Nanobody substitutions against a Streptomyces DprA winged helix protein

The target was a DprA winged helix domain-containing protein from Streptomyces, possibly just one domain of it: MGGRAVMLIPHRTSGVEESTLPPDHQRILAAVRQAAGPVMARQVGDALGIDVSVRAKLEPLRGRVVRLVDRGWLRKLPDGRFTTCL

The starting binder was a nanobody of 125 residues: QVQLVESGGGSVQAGGSLRLSCAASGNTDSLKKMGWFRQGPGKEREGVASINTRDGFAYYTDSVKGRFTISQDNAKNTIYLQMNSLKPEDTAMYFCAGVTKPGFFGLRVPKDAYWGRGTQVTVSS

This is the structural model for those sequences.
């Protein structure tokens, strides 16, 4: 846990609030929550103002989304789209 | 170079409905995203709903999700905001915004946008 750019993402459990996440991850959760339906990672990038045509910008975003799913903050649907956990 | 004109505002009792329209003119082919923003008395302007004009995908702020619907017609020159189950807290000046660049950050107030003059919505209890 050295630099500001790489931070641990806590598992979503009772008593762990979204506000404890790094700002970039909080913005991802907000974008997914505000979407009218389940979203692909590049749609999250569009909502955040990331130039999703640039691989170097899109891939870190995808990594953050995967980590949020792994830690229980997002759910990945069978079709590969993401949505919030209820 | 792009002009946005809102219409459809007015006064309504709580629980009522209104439909806002925003007609774009000028160099409208350059618009990538459009959205609705609002500003209540003494408050900062906040995002309400936005739509990607290419694929029609929409975003809503939490306080209006399930009550408001953003839509566009086939020409992509006009967007609408159907506002149902209106509450007094929805009282505000509603502004249409159009963005020609990537970076219309969902519901964040865009830095480089075209803005309409706004249309007033007043919801009484």
């Amino acid at each position: 846990m050295g630099g500001r750019a790489v931070m641990l993402i806590p598992h979503r459990t009772s008593g762990v609030e979204e506000s404890t996440l790094p700002p970039d991850h909080q913005r991802i959760l907000a974008a997914v929550r505000q979407a009218a339906g389940p979203v692909m990672a590049r749609q999250v990038g569009d909502a955040l103002g990331i130039d999703v045509s640039v691989r170097a910008k899109l891939e870190p975003l995808r990594g953050r989304v995967v980590r949020l799913v792994d830690r229980g903050w997002l759910r990945k649907l069978p079709d590969g789209r993401f949505t919030t956990c209820l | 170079q792009v002009q946005l004109v809102e219409s459809g505002g007015g006064s309504v009792q709580a629980g009522g409905s209104l439909r806002l329209s925003c007609a774009a003119s000028g160099n409208t082919d350059s618009l990538k995203k459009m959205g609705w923003f609002r500003q209540g008395p003494g408050k900062e302007r906040e995002g309400v709903a936005s739509i990607n004009t290419r694929d029609g995908f929409a975003y809503y702020t939490d306080s209006v999700k399930g009550r408001f619907t953003i839509s566009q017609d086939n020409a992509k020159n006009t967007i609408y905001l159907q506002m149902n189950s209106l509450k007094p807290e929805d009282t505000a000046m509603y502004f249409c915004a159009g963005v020609t660049k990537p970076g219309f950050f969902g519901l964040r107030v865009p830095k480089d946008a075209y803005w309409g003059r706004g249309t007033q919505v007043t919801v009484s209890s």

The site covered the target's helical residues from Arg27 to Gln34 and from Gln43 to Leu48, along with the adjoining loops. The nanobody met it mainly through CDR2, the neighbouring framework and CDR3. Numbering runs sequentially along each chain, not by an antibody scheme. All structures and binding outcomes here were computed, and none was measured. Each variant was compared with the baseline, the best design up to that point.

The first substitution, Lys101→Pro in CDR3, was predicted to be neutral and was not kept. Neither residue held a steady contact with the target, although the binder's Phe104 now settled against target Gly49.

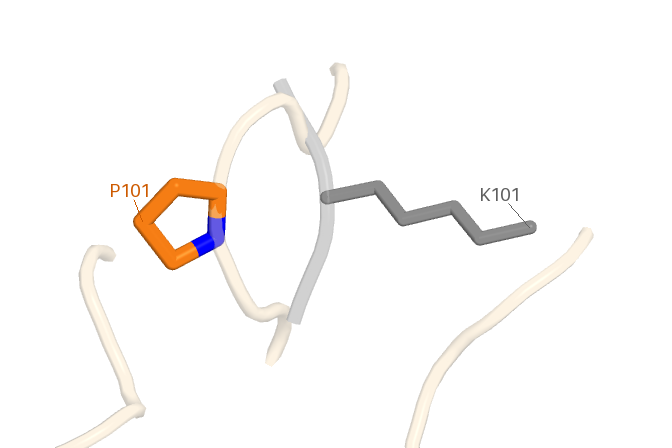
Lys101→Pro, with the old side chain gray and the new one orange; target residues, blue in close-ups, are too distant to appear here. Only one of the repeated predictions is pictured each time, with dashes for its possible hydrogen bonds; only those that persist from model to model count as bonds in the text.

Tyr59→Thr + Phe105→Leu + Leu107→Pro made predicted binding much weaker. In CDR2, Tyr59 had rested against target Gln34, Ala35 and Ala47 and hydrogen-bonded to the Gln43 backbone. In CDR3, Phe105 had grazed target Ala47 and Gly49, while Leu107 lay against Gln34. The variant could not be placed reliably, so the loss could not be traced to particular contacts.

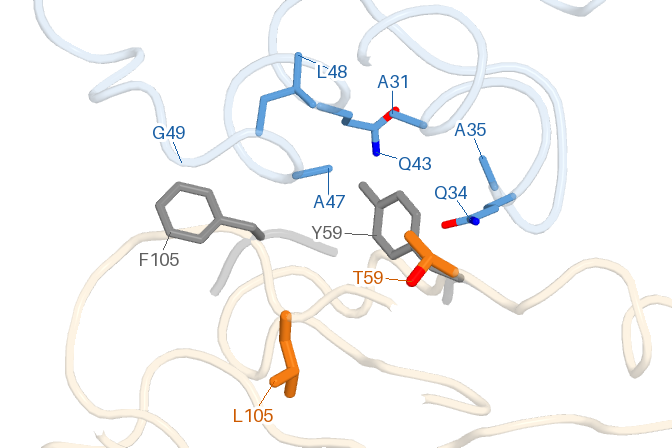
Tyr59→Thr and Phe105→Leu, with target Gln34, Ala35, Gln43 and Ala47.

Phe57→Trp + Tyr59→Gln + Arg108→Tyr was predicted to be strongly deleterious. Phe57 in CDR2 had covered the target loop at Ala35, Gly37 and Val39, whereas Arg108 in CDR3 had only brushed target Arg27. No dependable complex emerged, and the Tyr59 ring was again among the things removed.

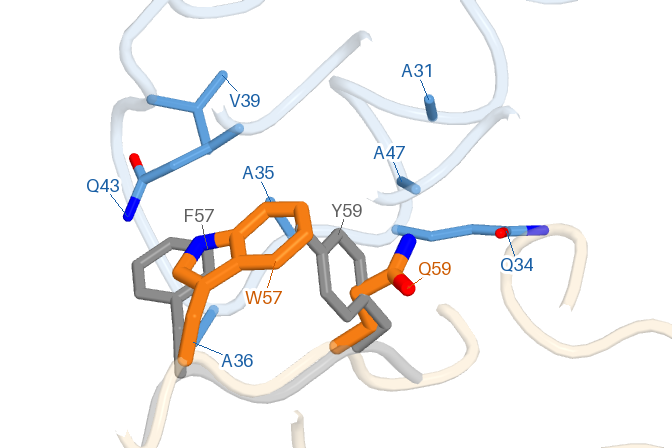
Phe57→Trp and Tyr59→Gln, with target Gln34, Ala35, Val39 and Gln43.

With Asp55→Asn + Tyr59→His + Gly103→Ser, predicted binding was far weaker, and the binding mode was uncertain. Asp55 in CDR2 and Gly103 in CDR3 had scarcely reached target Gln43 and Gly49, respectively. Suspicion therefore fell on position 59, where histidine offered a smaller, more polar ring.

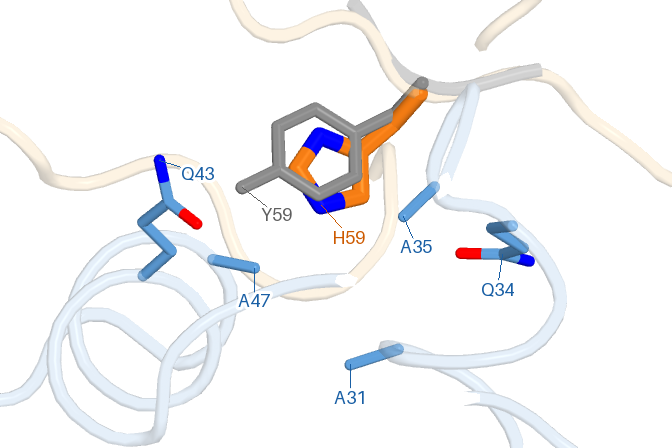
Tyr59→His, with target Gln34, Ala35, Gln43 and Ala47.

Lys33→Ala + Lys101→Pro + Gly106→Pro was predicted to be beneficial and became the baseline. In CDR1, Ala33 gave up the lysine's hydrogen bond to the target's Asp46 backbone, but the neighbouring Lys32 formed a salt bridge with that aspartate. In CDR3, Pro106 replaced glycine's backbone hydrogen bond to target Ala47 with nonpolar contact. The binder's Pro101 made no steady contact, and Tyr59 lost its bond to target Gln43. The prolines may have stiffened CDR3, but no single substitution could be credited.

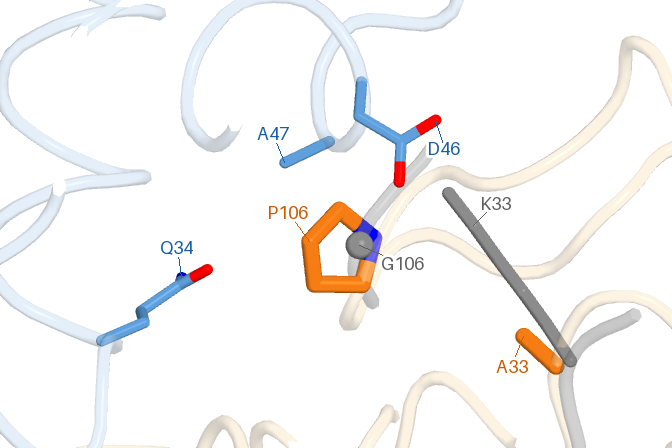
Gly106→Pro and Lys33→Ala, with target Gln34, Asp46 and Ala47.

Ala58→Val + Tyr59→Arg + Phe105→Asp weakened predicted binding greatly. In the baseline, Ala58 had shared a backbone hydrogen bond with target Ala36, Tyr59 had lain across Gln34, Ala35 and Ala47, and Phe105 had leaned on Leu48. The variant had no reliable placement, plausibly because charges suited these largely nonpolar patches poorly.

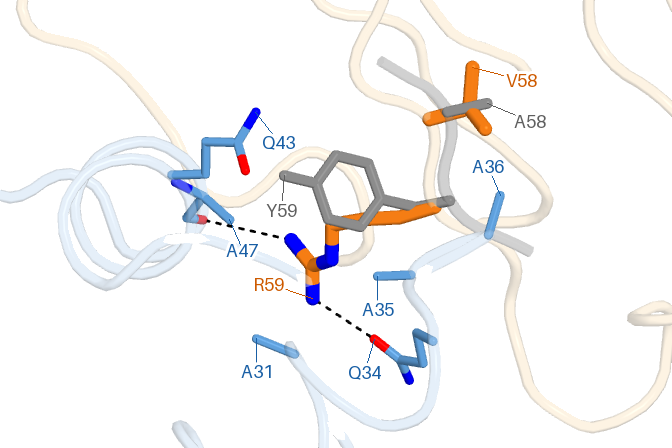
Tyr59→Arg and Ala58→Val, with target Gln34, Ala35, Ala36 and Ala47.

Tyr59→Arg alone was predicted to be strongly deleterious. Exchanging the ring that covered target Gln34, Ala35 and Ala47 for a flexible, charged chain was enough to leave the complex undefined. This suggested that losing Tyr59 had also hurt the earlier combinations.

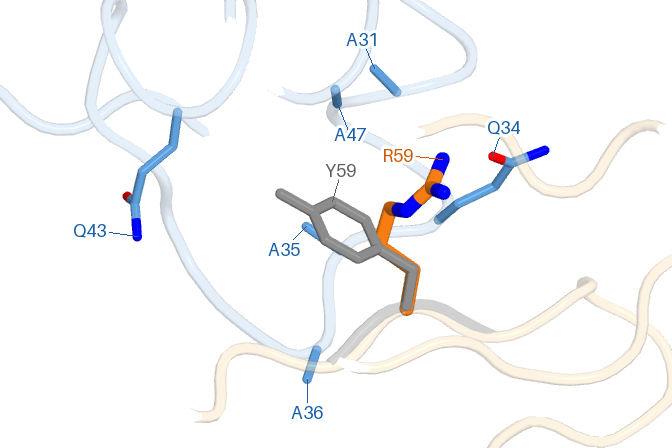
Tyr59→Arg, laid onto the earlier design's pose, with target Gln34, Ala35 and Ala47.

Predicted binding was weaker with Phe105→Arg. The binder's ring had pressed against target Leu48, and arginine instead hydrogen-bonded to that residue's backbone, while the binder's Phe57 gained contact with target Gln43. The polar bond apparently did not repay the lost hydrophobic contact.

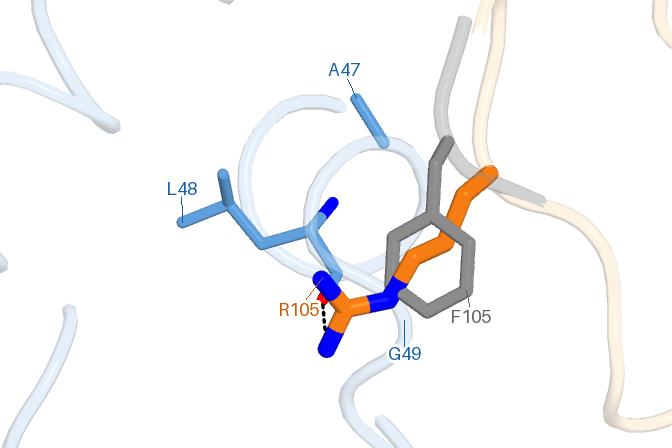
Phe105→Arg, with target Ala47, Leu48 and Gly49.

Phe104→Ile, in CDR3, made predicted binding much stronger and was carried forward. Phenylalanine had sat against target Ala47, whereas isoleucine met Leu48. The binder's Phe105 moved the opposite way, from Leu48 to Ala47, which Pro106 no longer touched. The binder's Lys32 added a hydrogen bond to the target's Asp46 backbone, and framework Lys65 reached target Gln34. The compact, branched side chain probably fitted the leucine well and let the loop seat better.

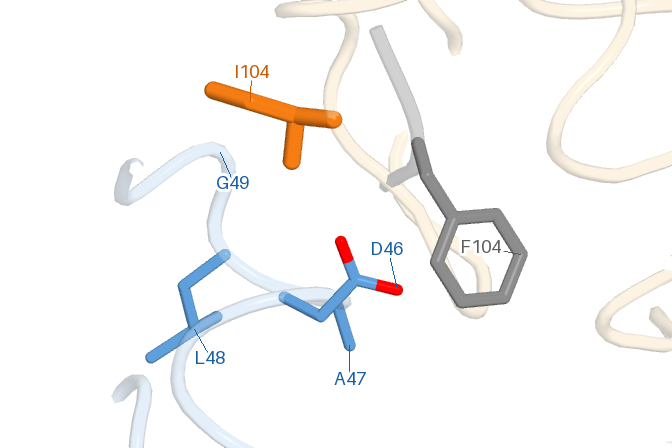
Phe104→Ile, with target Asp46, Ala47, Leu48 and Gly49.

Ala58→Thr, in CDR2, was predicted to be deleterious. The backbone hydrogen bond with target Ala36 survived, so the contacts did not explain the decline.

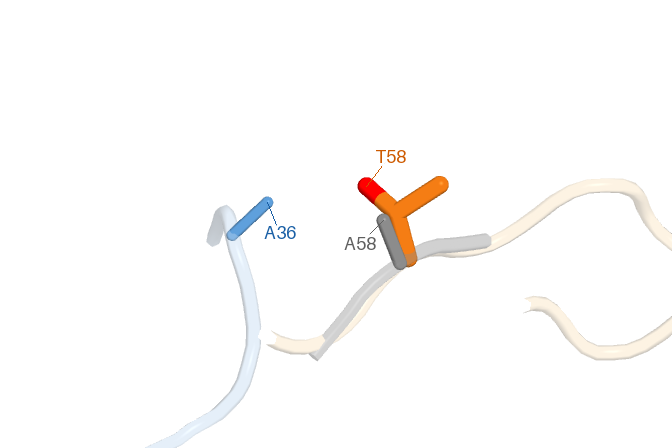
Ala58→Thr, with target Ala36.

For Pro102→Leu + Ile104→Val + Leu107→Ile, all in CDR3, predicted binding was much weaker. Leu102 lost proline's faint touch on target Gly49, Val104 no longer reached Leu48, and Ile107 stayed against Gln34. The binder's Lys65 left target Gln34, and Pro106 shifted from target Ala31 to Ala47. Valine may simply have been too short, though its effect was not isolated.

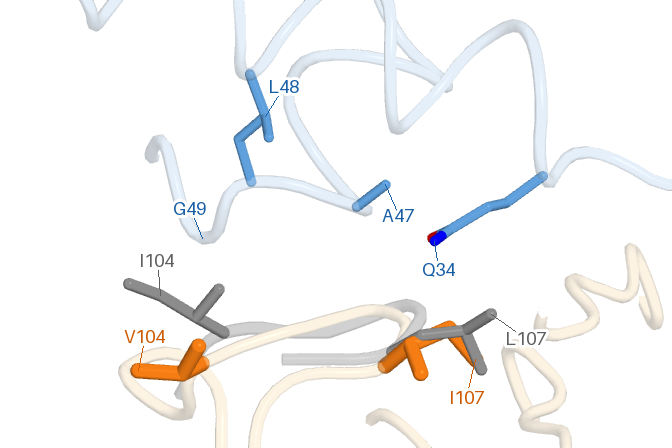
Ile104→Val and Leu107→Ile, with target Gln34, Ala47 and Leu48.

Asn52→Gln, in CDR2, weakened predicted binding. Asparagine had hydrogen-bonded to target Asp46, while the longer glutamine only skimmed Ala47. The binder's Lys32 lost its salt bridge, and Phe105 gave up its backbone bond and packing with target Ala47, turning to Leu48 as Pro106 took up Ala47. The extra methylene seemed to unsettle the polar network here.

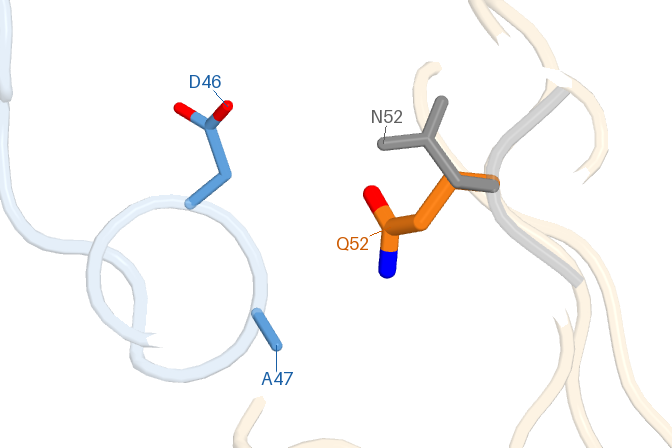
Asn52→Gln, with target Asp46 and Ala47.

Asp55→His was predicted to be strongly deleterious. The binder's aspartate had made only glancing contact with target Gln43, and histidine did little more with Gln43 and Asp46. These contacts left so large a drop unexplained.

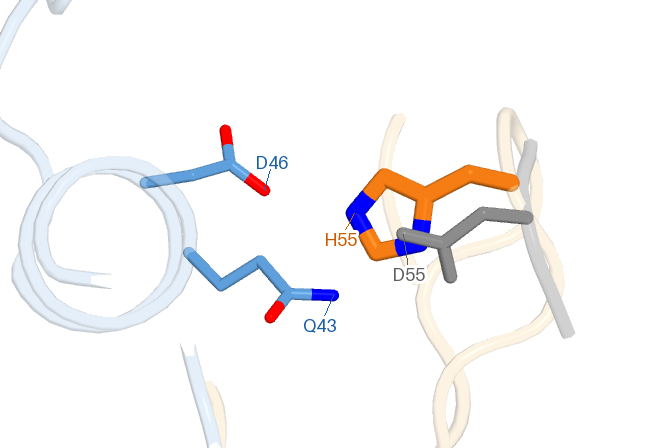
Asp55→His, with target Gln43 and Asp46.

With Pro106→Met, predicted binding was weaker. Proline had rested on target Ala31, and methionine reached both Ala31 and Ala47, though the binder's Lys65 lost target Gln34. Proline's restraint on the CDR3 backbone may have mattered more than the wider reach.

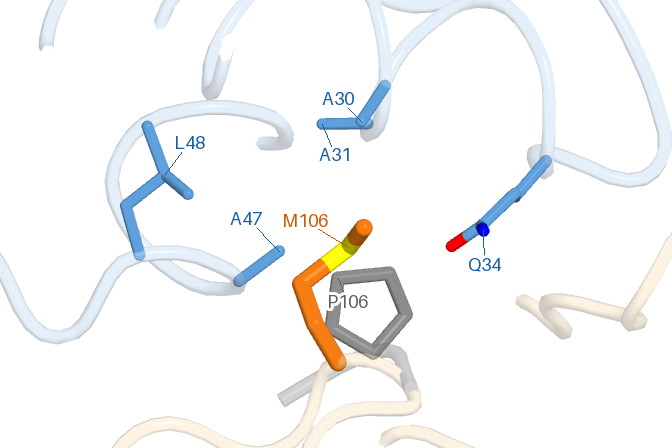
Pro106→Met, with target Ala31, Gln34 and Ala47.

Phe57→Leu was predicted to be beneficial and joined the baseline. Where the ring had spread over target Ala35, Gly37 and Val39, leucine nestled against Val39 and Gln43. The binder's Asp55 gained a hydrogen bond to target Gln43, Pro106 moved from target Ala31 to Ala47, and framework Asp62 lost its packing with target Arg33 while keeping their salt bridge. The smaller side chain perhaps let CDR2 approach the helix at Gln43.

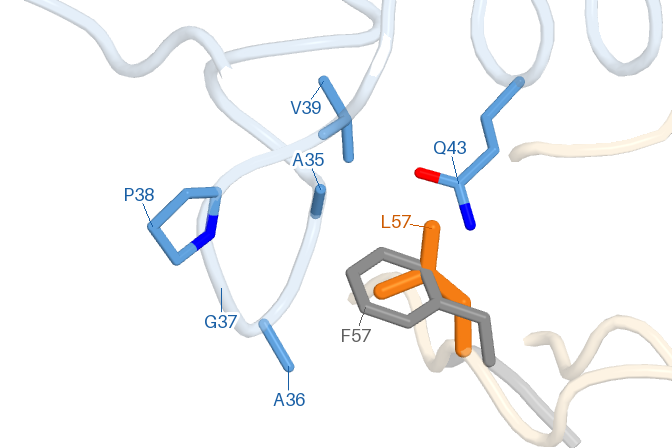
Phe57→Leu, with target Ala35, Gly37, Val39 and Gln43.

Leu107→Val gave weaker predicted binding. Leucine had lain against target Gln34, but valine merely grazed Leu48, probably for lack of length. The binder's Tyr59 and Asp62 regained packing with target Ala47 and Arg33, respectively, while Pro106 lost Ala47.

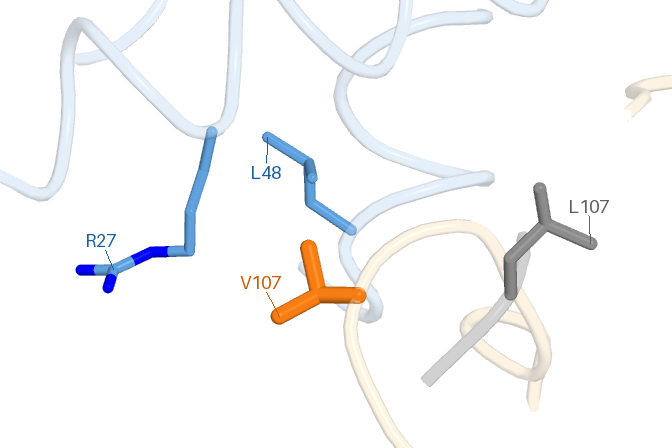
Leu107→Val, with the old binder laid onto the new pose, beside target Arg27 and Leu48.

Tyr59→Pro left predicted binding far weaker. Tyrosine had covered target Gln34 and Ala35, and with proline no trustworthy arrangement appeared. Besides removing the aromatic ring, proline may have distorted the binder strand whose backbone bonded to the target.

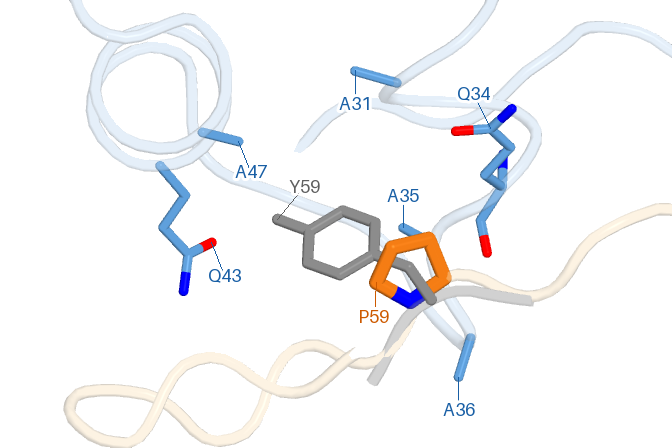
Tyr59→Pro, laid onto the earlier design's pose, with target Gln34, Ala35 and Ala36.

The best design overall carried Lys33→Ala + Phe57→Leu + Lys101→Pro + Phe104→Ile + Gly106→Pro. Its interface was modelled with confidence, and its predicted binding was much stronger than the starting design's. Its sequence was: QVQLVESGGGSVQAGGSLRLSCAASGNTDSLKAMGWFRQGPGKEREGVASINTRDGLAYYTDSVKGRFTISQDNAKNTIYLQMNSLKPEDTAMYFCAGVTPPGIFPLRVPKDAYWGRGTQVTVSS

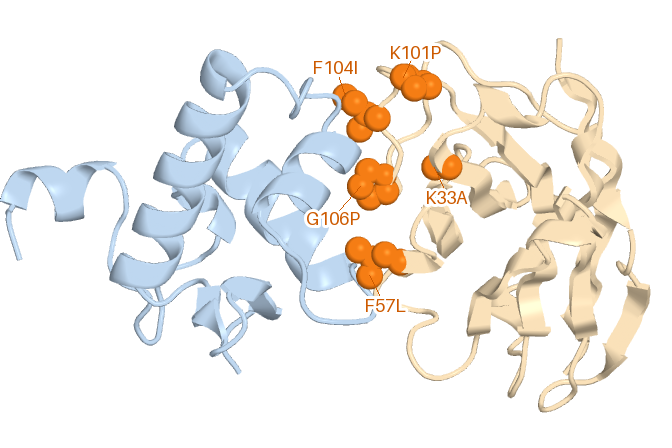
The whole final complex, with the target pale blue, the binder pale orange and the side chains that differ from the start as orange spheres.

Against this target, the predictions favored a binder with tyrosine at 59 over target Gln34 and Ala35, flanked by backbone hydrogen bonds from Ala58 and Tyr60 to target Ala36 and Gln34. They preferred aliphatic side chains to phenylalanine at 57 and 104, with leucine facing target Val39 and Gln43 and isoleucine facing Leu48. Elsewhere in CDR3, they favored aromatic Phe105 and rigid Pro106 at target Ala47, and Leu107 reaching Gln34. Charged binder residues completed the modelled interface, with Lys32 at target Asp46, Asp55 at Gln43, and Asp62 and Lys65 at Arg33. The predictions argued most strongly against replacing the binder's Tyr59 or putting histidine at 55, and also against enlarging its side chains at 52 or 58, placing a charge at 105, or shortening 107, and possibly 104, to valine.